The target was a DUF424 domain-containing protein from Archaea.

Target sequence: MWSEVTYKGQVRLADMYYSRSIQYQGSLMINICDAELIGSRIREGNLEVEISKDYFHERIGEEDAIALLRSCSIANLVGKRIVAKALEMRLASPHSVRYINGVPFLMLFKFVHTY

Starting minibinder sequence: QNEDGTIIIALKAIKKIAEQGPGISKEEKEKILEKFEKYVTENIEDDDVKDLLKFKLKMMKIWIFSSKKQ

Computed backbone of the complex, before any changes:
């Protein structure tokens, strides 16, 4: 299988992501991963996370990913590119990033309206 | 609908686990995650919401048991 970038008209993987989003009780909840990670199983010691299409089912471009990061209340982010983007946007501290086998994971929690 | 505050409270507790240092033991964090998973399984009827919250549980396990540095 070609990479998602090659298949979708030569856009670099750095521009593509997979996401899932849902509005729930006034809050936007999202998952976003770097596109090249979809379908992988990331393991280190006893920790294992599958980057399943069940959790990241919609392919999106960078502008859509940034828009979701701006608007979300709660996010799960996986991958060097999307995590770096979130840190560049100052949505979380670098101290909140965790790594499995070199892959960064970041959870975002913004102010919810009940605060 | 009546569970709005409960979900928000649970997410705030998970946020404190994700952000804080040594004030809560790993055993206590694991118990909080078990309660959250049970709550999601028993009370969230929307499958899309349930799936997103279940992935957040996987992320919390990463937080508790992974190295901070790479």
């Amino acid at each position: 299988m070609w990479s998602e970038v090659t298949y979708k008209g030569q856009v670099r993987l750095a521009d593509m992501y997979y996401s899932r989003s849902i509005q729930y009780q006034g809050s936007l909840m999202i998952n976003i991963c770097d596109a090249e990670l979809i379908g992988s199983r990331i393991r280190e010691g006893n920790l294992e996370v599958e980057i399943s299409k069940d959790y990241f089912h919609e392919r999106i471009g960078e502008e859509d990913a940034i828009a979701l990061l701006r608007s979300c209340s709660i996010a799960n982010l996986v991958g060097k590119r999307i995590v770096a983007k979130a840190l560049e946007m100052r949505l979380a501290s670098p101290h909140s990033v965790r790594y499995i086998n070199g892959v960064p994971f970041l959870m975002l929690f913004k102010f919810v309206h009940t605060y | 609908q009546n569970e709005d505050g409960t979900i928000i409270i649970a997410l705030k507790a998970i946020k404190k686990i994700a952000e804080q240092g040594p004030g809560i033991s790993k055993e206590e964090k694991e118990k909080i995650l078990e309660k959250f998973e049970k709550y999601v399984t028993e009370n969230i009827e929307d499958d899309d919401v349930k799936d997103l919250l279940k992935f957040k549980l996987k992320m919390m396990k990463i937080w508790i048991f992974s190295s901070k540095k790479q």

All structures and binding effects described here, however plausible, were computed rather than measured.

The first mutant combined F55M and F65N in the binder's third helix. Phe55 had rested against the target's Val49, Tyr55, Phe56, Asn76 and Val78, and Phe65 against its Leu47. For this variant, the predicted strength of binding persisted, and the starting sequence remained the working design. Met55 kept only the target's Tyr55 and Phe56, while Asn65 still reached Leu47. Greasy contact with those aromatic rings may have sufficed.

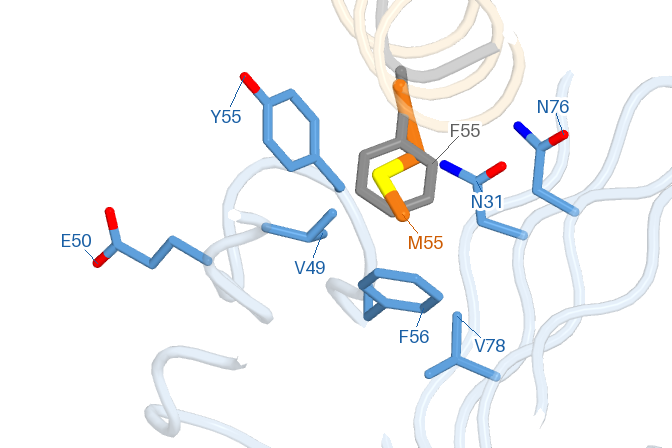
F55M is shown near the target's Tyr55, Phe56 and Asn76, with the old side chain gray, the new one orange and target residues blue. Dashes in these pictures mark polar contacts in a single prediction; the text goes by what most predictions agree on, which may be fewer bonds.

D48N altered a third-helix aspartate that formed a salt bridge with the target's Arg20 and touched its Ile22. Introduced into this binder, it was a neutral change for predicted binding and was set aside. Asn48 touched both residues and hydrogen-bonded to Arg20, which probably compensated for the lost charge pairing.

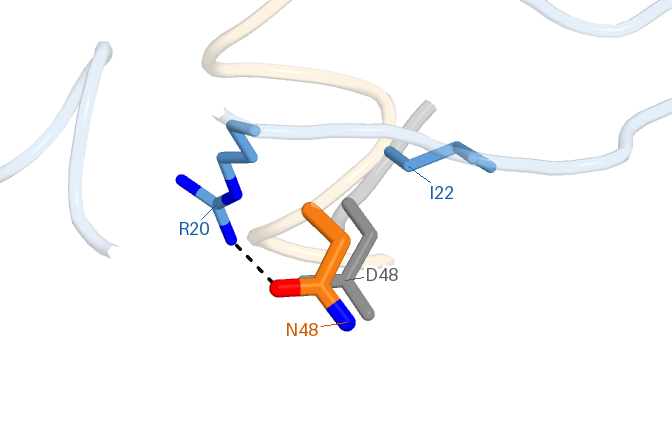
D48N is shown beside the target's Arg20 and Ile22.

F65L replaced the ring that lay against the target's Leu47. Relative to the working design, it left the modelled binder neither tighter nor looser, and Phe65 stayed. Leucine made the same contact, as asparagine had, suggesting that this position did not require an aromatic ring.

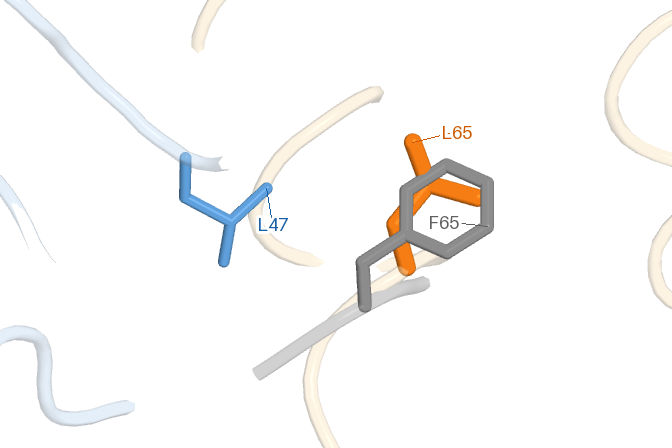
F65L is shown beside the target's Leu47.

V49A and D51N came together in the third helix, where the binder's Val49 touched the target's Tyr24 and Asp51 paired with its Arg20. For this variant, the computed strength of binding held steady, and neither change was retained. Ala49 still met Tyr24, but Asn51 only grazed Arg20 and its neighbors. The salt bridge seemed dispensable, perhaps because the binder's Asp48 could still pair with that arginine.

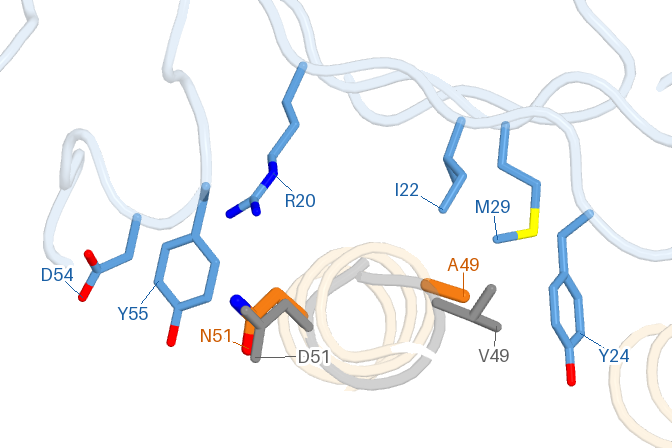
V49A and D51N are shown with the target's Arg20, Tyr24, Asp54 and Tyr55.

K12Y changed a first-helix lysine that had no lasting contact with the target. In this binder it was predicted to be neutral for binding, and it was not kept. Tyr12 lay against the target's Phe109 and Phe111, while the binder's Lys58 lost touch with the target's Tyr55. The added aromatic contact apparently brought no net benefit.

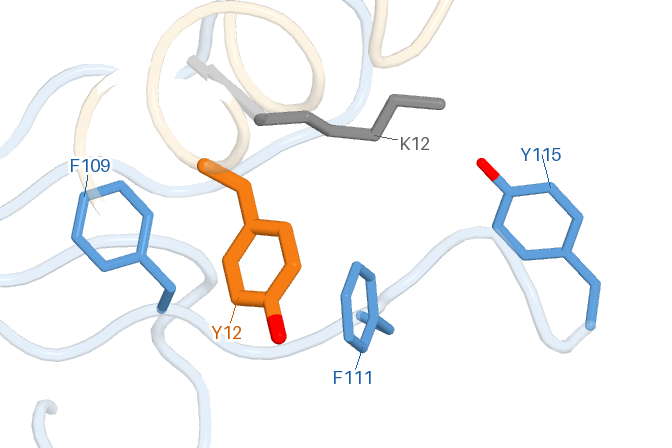
K12Y is shown near the target's Phe109, Phe111 and Tyr115.

K56S shortened a third-helix lysine that hydrogen-bonded to the target's Asn76 and Ala75 backbone and leaned on its Phe109. The change made for a tighter predicted binder, which became the working design. Ser56 kept just the hydrogen bond to Asn76. Elsewhere, the backbone of the binder's Asp4 and Gly5 bonded to the target's Gln25, and Lys12 reached Phe109. Serine may have satisfied Asn76 without the cost of confining a long, charged side chain.

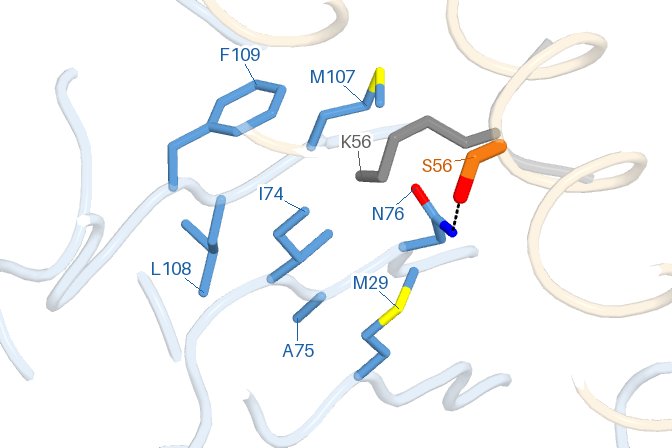
K56S is shown with the target's Ala75, Asn76 and Phe109.

M59S fell in the third helix, where methionine nestled against the target's Asn76, Phe105, Leu106 and Met107. For the M59S variant, the predicted strength of binding shrank, so Met59 stayed. Serine hardly reached Asn76 and Met107, and was probably too short and polar to cover this largely hydrophobic patch.

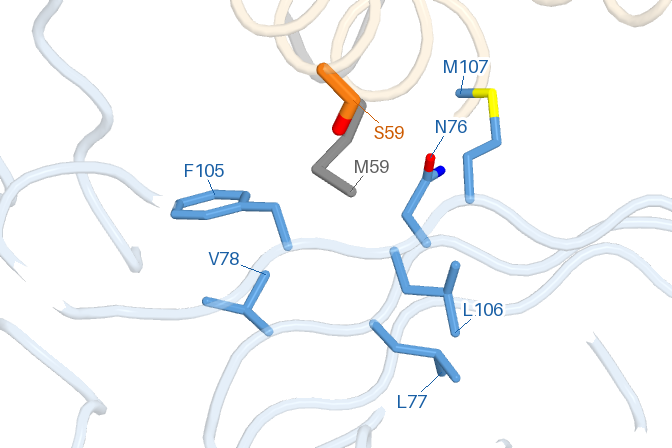
M59S is shown with the target's Asn76, Phe105, Leu106 and Met107.

L53R replaced a third-helix leucine that had sat against the target's Met29 in the starting design. Introduced into the working design, it was a setback for computed binding and was dropped. Arg53 only brushed the target's Tyr24 and Met29, and the backbone bonds from the binder's Asp4 and Gly5 to Gln25 disappeared. A long, charged side chain probably suited these nonpolar neighbors poorly.

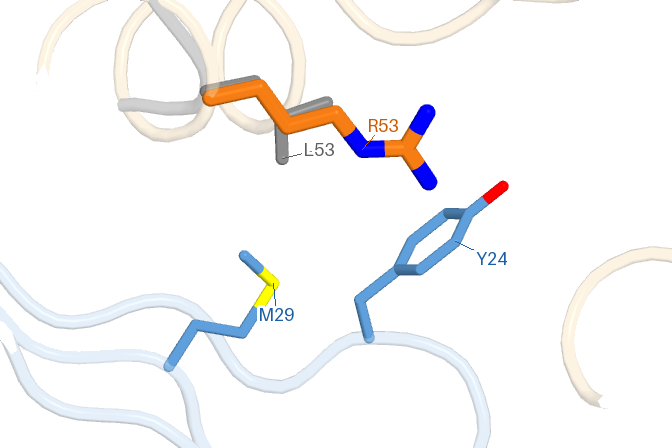
L53R is shown beside the target's Tyr24 and Met29.

K15R exchanged one positive residue for another in the first helix, where lysine lay along the target's Met107 and Phe109. The modelled binder was neither tighter nor looser than the working design, which stood unchanged. Arg15 kept Phe109 and hydrogen-bonded to the target's Ser96, but gave up Met107, and Asp4 lost its backbone bond to Gln25. The gains and losses plausibly cancelled.

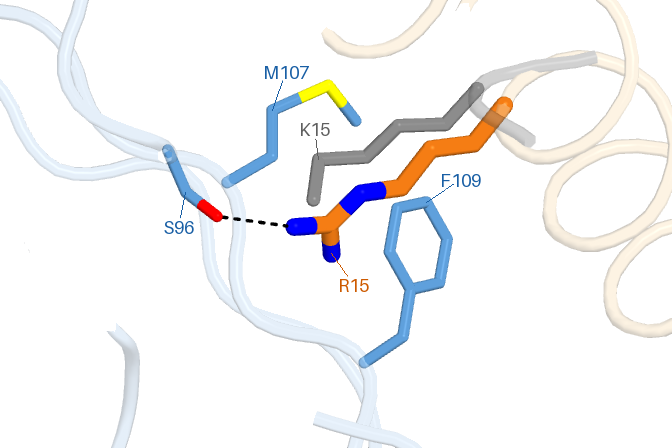
K15R is shown with the target's Ser96, Met107 and Phe109.

L11E put an acid in place of the first-helix leucine that now rested on the target's Phe109. For this variant, the expected strength of binding fell, and leucine was retained. Glu11 made only glancing contact with the target's Val112, and the binder's Lys12 also left Phe109, although Ile14 moved onto it. A carboxylate was presumably a poor substitute for hydrocarbon against an aromatic ring.

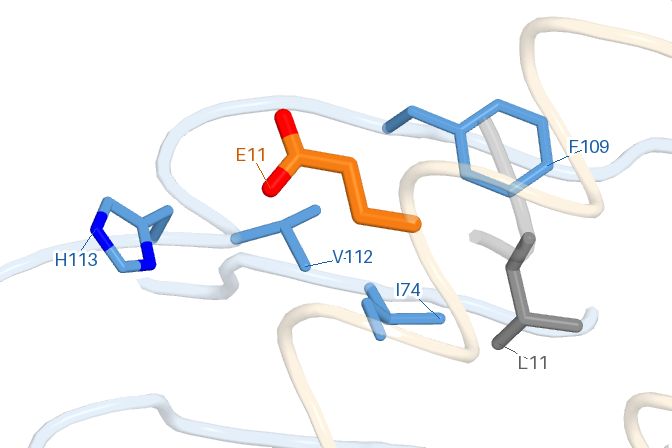
L11E is shown near the target's Ile74, Phe109 and Val112.

F55Q changed the binder's Phe55, which in the working design touched the target's Asn31, Val49, Tyr55, Phe56 and Asn76. Introduced here, it set predicted binding back and was discarded. Gln55 met only Tyr55, and the binder's Lys58 and Met59 lost the target's Tyr55 and Leu106, respectively. Since the similarly sized methionine had been tolerated alongside F65N, polarity seemed a likelier cause than loss of the ring.

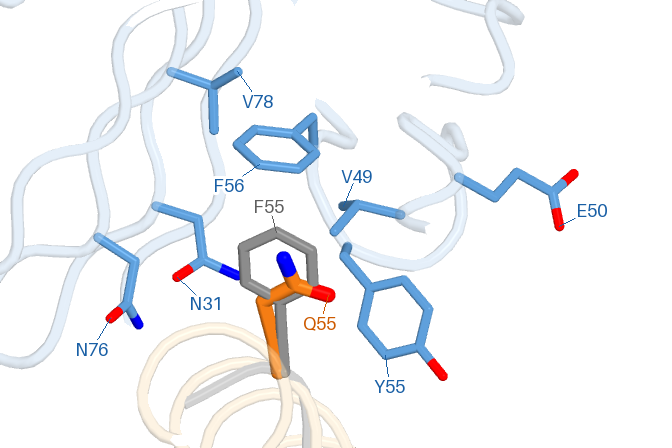
F55Q is shown with the target's Asn31, Val49, Tyr55, Phe56 and Asn76.

L11P again replaced the leucine lying on the target's Phe109. Relative to the working design, it gave a looser predicted binder and was not adopted. Pro11 found no consistent partner, the binder shifted on the target, and its Lys12 and Lys15 left Phe109 as Ile14 reached it. Like glutamate, proline forfeited the leucine's hydrophobic contact, and lacking a backbone amide hydrogen, it may also have distorted the helix.

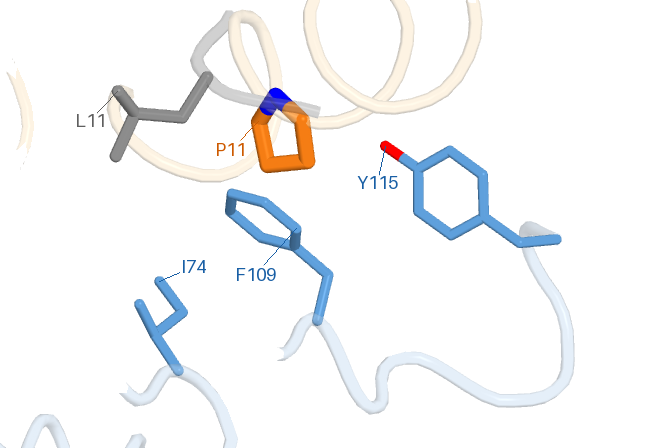
L11P is shown near the target's Ile74, Phe109 and Tyr115.

W63I reduced a third-helix tryptophan whose only steady partner by then was the target's Arg98. For the W63I variant, the predicted strength of binding grew greatly, and it became the working design. Ile63 kept Arg98, the binder's Ile62 now reached it too, and Ile8 met the target's Ser27. These modest additions did not explain so large a gain, though removing the bulky indole may have let the helices settle more comfortably.

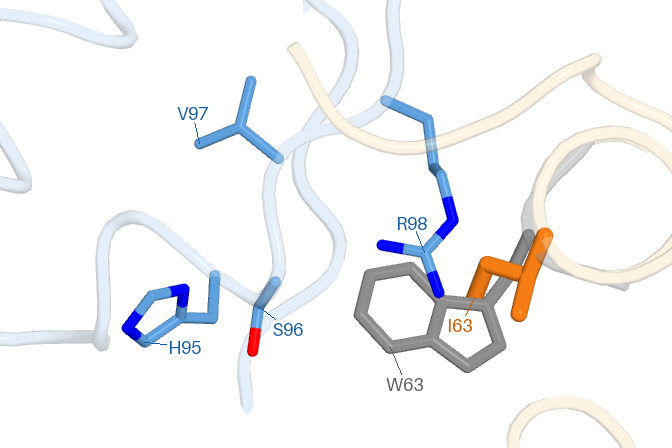
W63I is shown beside the target's Ser96 and Arg98.

D48E and I62L were paired in the third helix. Asp48 had touched the target's Ile22 and formed a salt bridge with its Arg20, while Ile62 lay against the target's Val49, Arg98, Ile100 and Phe105. Together they were a large setback for modelled binding, and both were dropped. Glu48 scarcely touched either former partner, and Leu62 traded Arg98 for Leu47. Both changes preserved chemical character, so side-chain geometry probably mattered, but neither could be blamed individually.

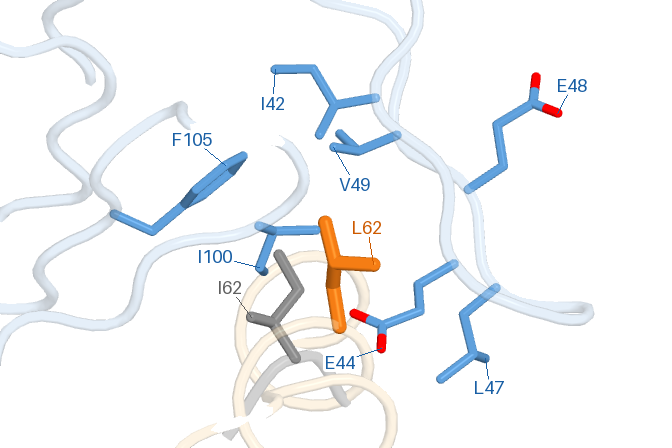
I62L is shown among the target's Leu47, Val49, Ile100 and Phe105.

I7V and L52Y changed the first and third helices. Ile7 had touched the target's Tyr24 and bonded through its backbone to Gln25, and Leu52 had lain against the target's Ile22, Met29, Ile30 and Asn31. The pair made the predicted binder tighter, and both entered the working design. Val7 behaved as isoleucine had. Tyr52 kept the leucine's partners, added the target's Ile74, and hydrogen-bonded to Asn76 and the backbone of Ile30 and Ile74. A ring covering nonpolar surface while its hydroxyl met polar groups was a plausible explanation, although neither change was tested alone.

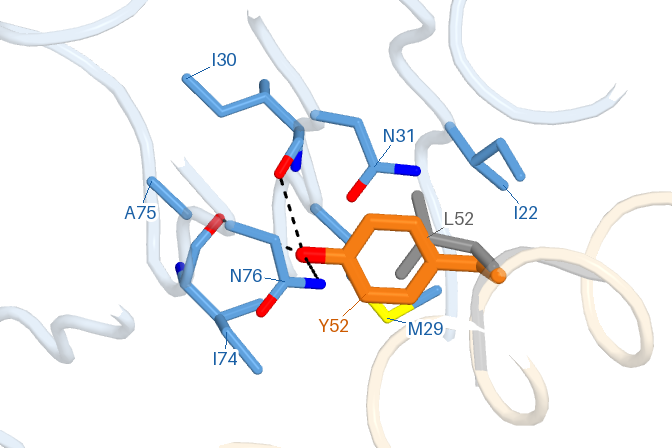
L52Y is shown with the target's Ile22, Met29, Ile30, Asn31, Ile74 and Asn76.

D4P altered a loop residue near the binder's N-terminus that touched the target's Val112. For this variant, the predicted strength of binding persisted, and Asp4 stayed. Pro4 lay against the target's Gln25 instead, while the binder's Ile8 and Ile63 lost Ser27 and Met107, respectively. The loop seemed to tolerate either arrangement.

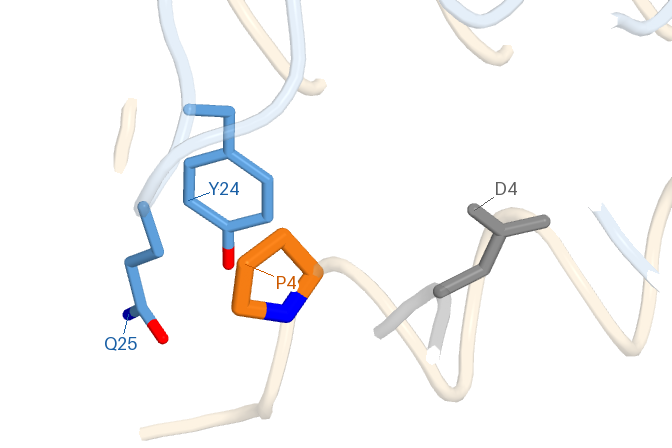
D4P is shown near the target's Tyr24 and Gln25, with the old binder superimposed on the new pose.

The best design overall carried I7V, L52Y, K56S and W63I. It was predicted to bind far better than the starting design, with a confidently modelled interface.

Final minibinder sequence: QNEDGTVIIALKAIKKIAEQGPGISKEEKEKILEKFEKYVTENIEDDDVKDYLKFSLKMMKIIIFSSKKQ

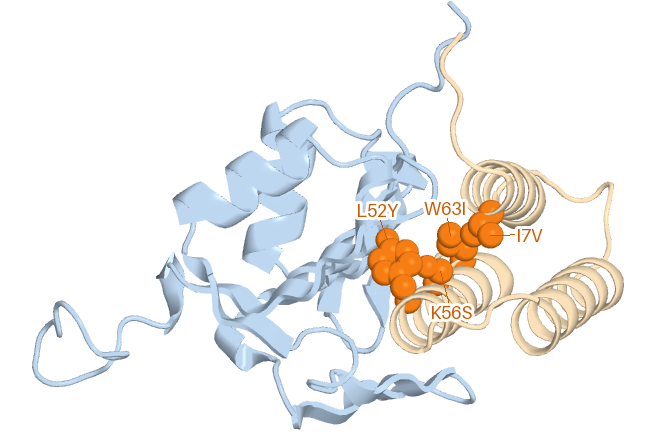
The whole final complex is shown with the target pale blue, the binder pale orange and the side chains that differ from the start as orange spheres.

The predictions favored a hydrophobic face built from the binder's first and third helices: Leu11 on the target's Phe109, Leu53 near its Met29, phenylalanine or perhaps methionine at 55 against its Tyr55 and Phe56, and Met59 across its Phe105, Leu106 and Met107. Within that face, they preferred a small serine at 56 to bond with the target's Asn76, and isoleucine over tryptophan at 63 beside its Arg98. Tyrosine at 52, tested only with Val7, joined nonpolar packing to hydrogen bonds with the target's backbone and Asn76. Binder positions 4, 12, 15, 49, 51 and 65 tolerated the replacements tried, and either salt bridge to the target's Arg20 could be spared. The changes that lowered predicted binding, and so appeared best avoided, were the polar or charged residues tried at 11, 53, 55 and 59, proline at 11, and the combination of Glu48 with Leu62.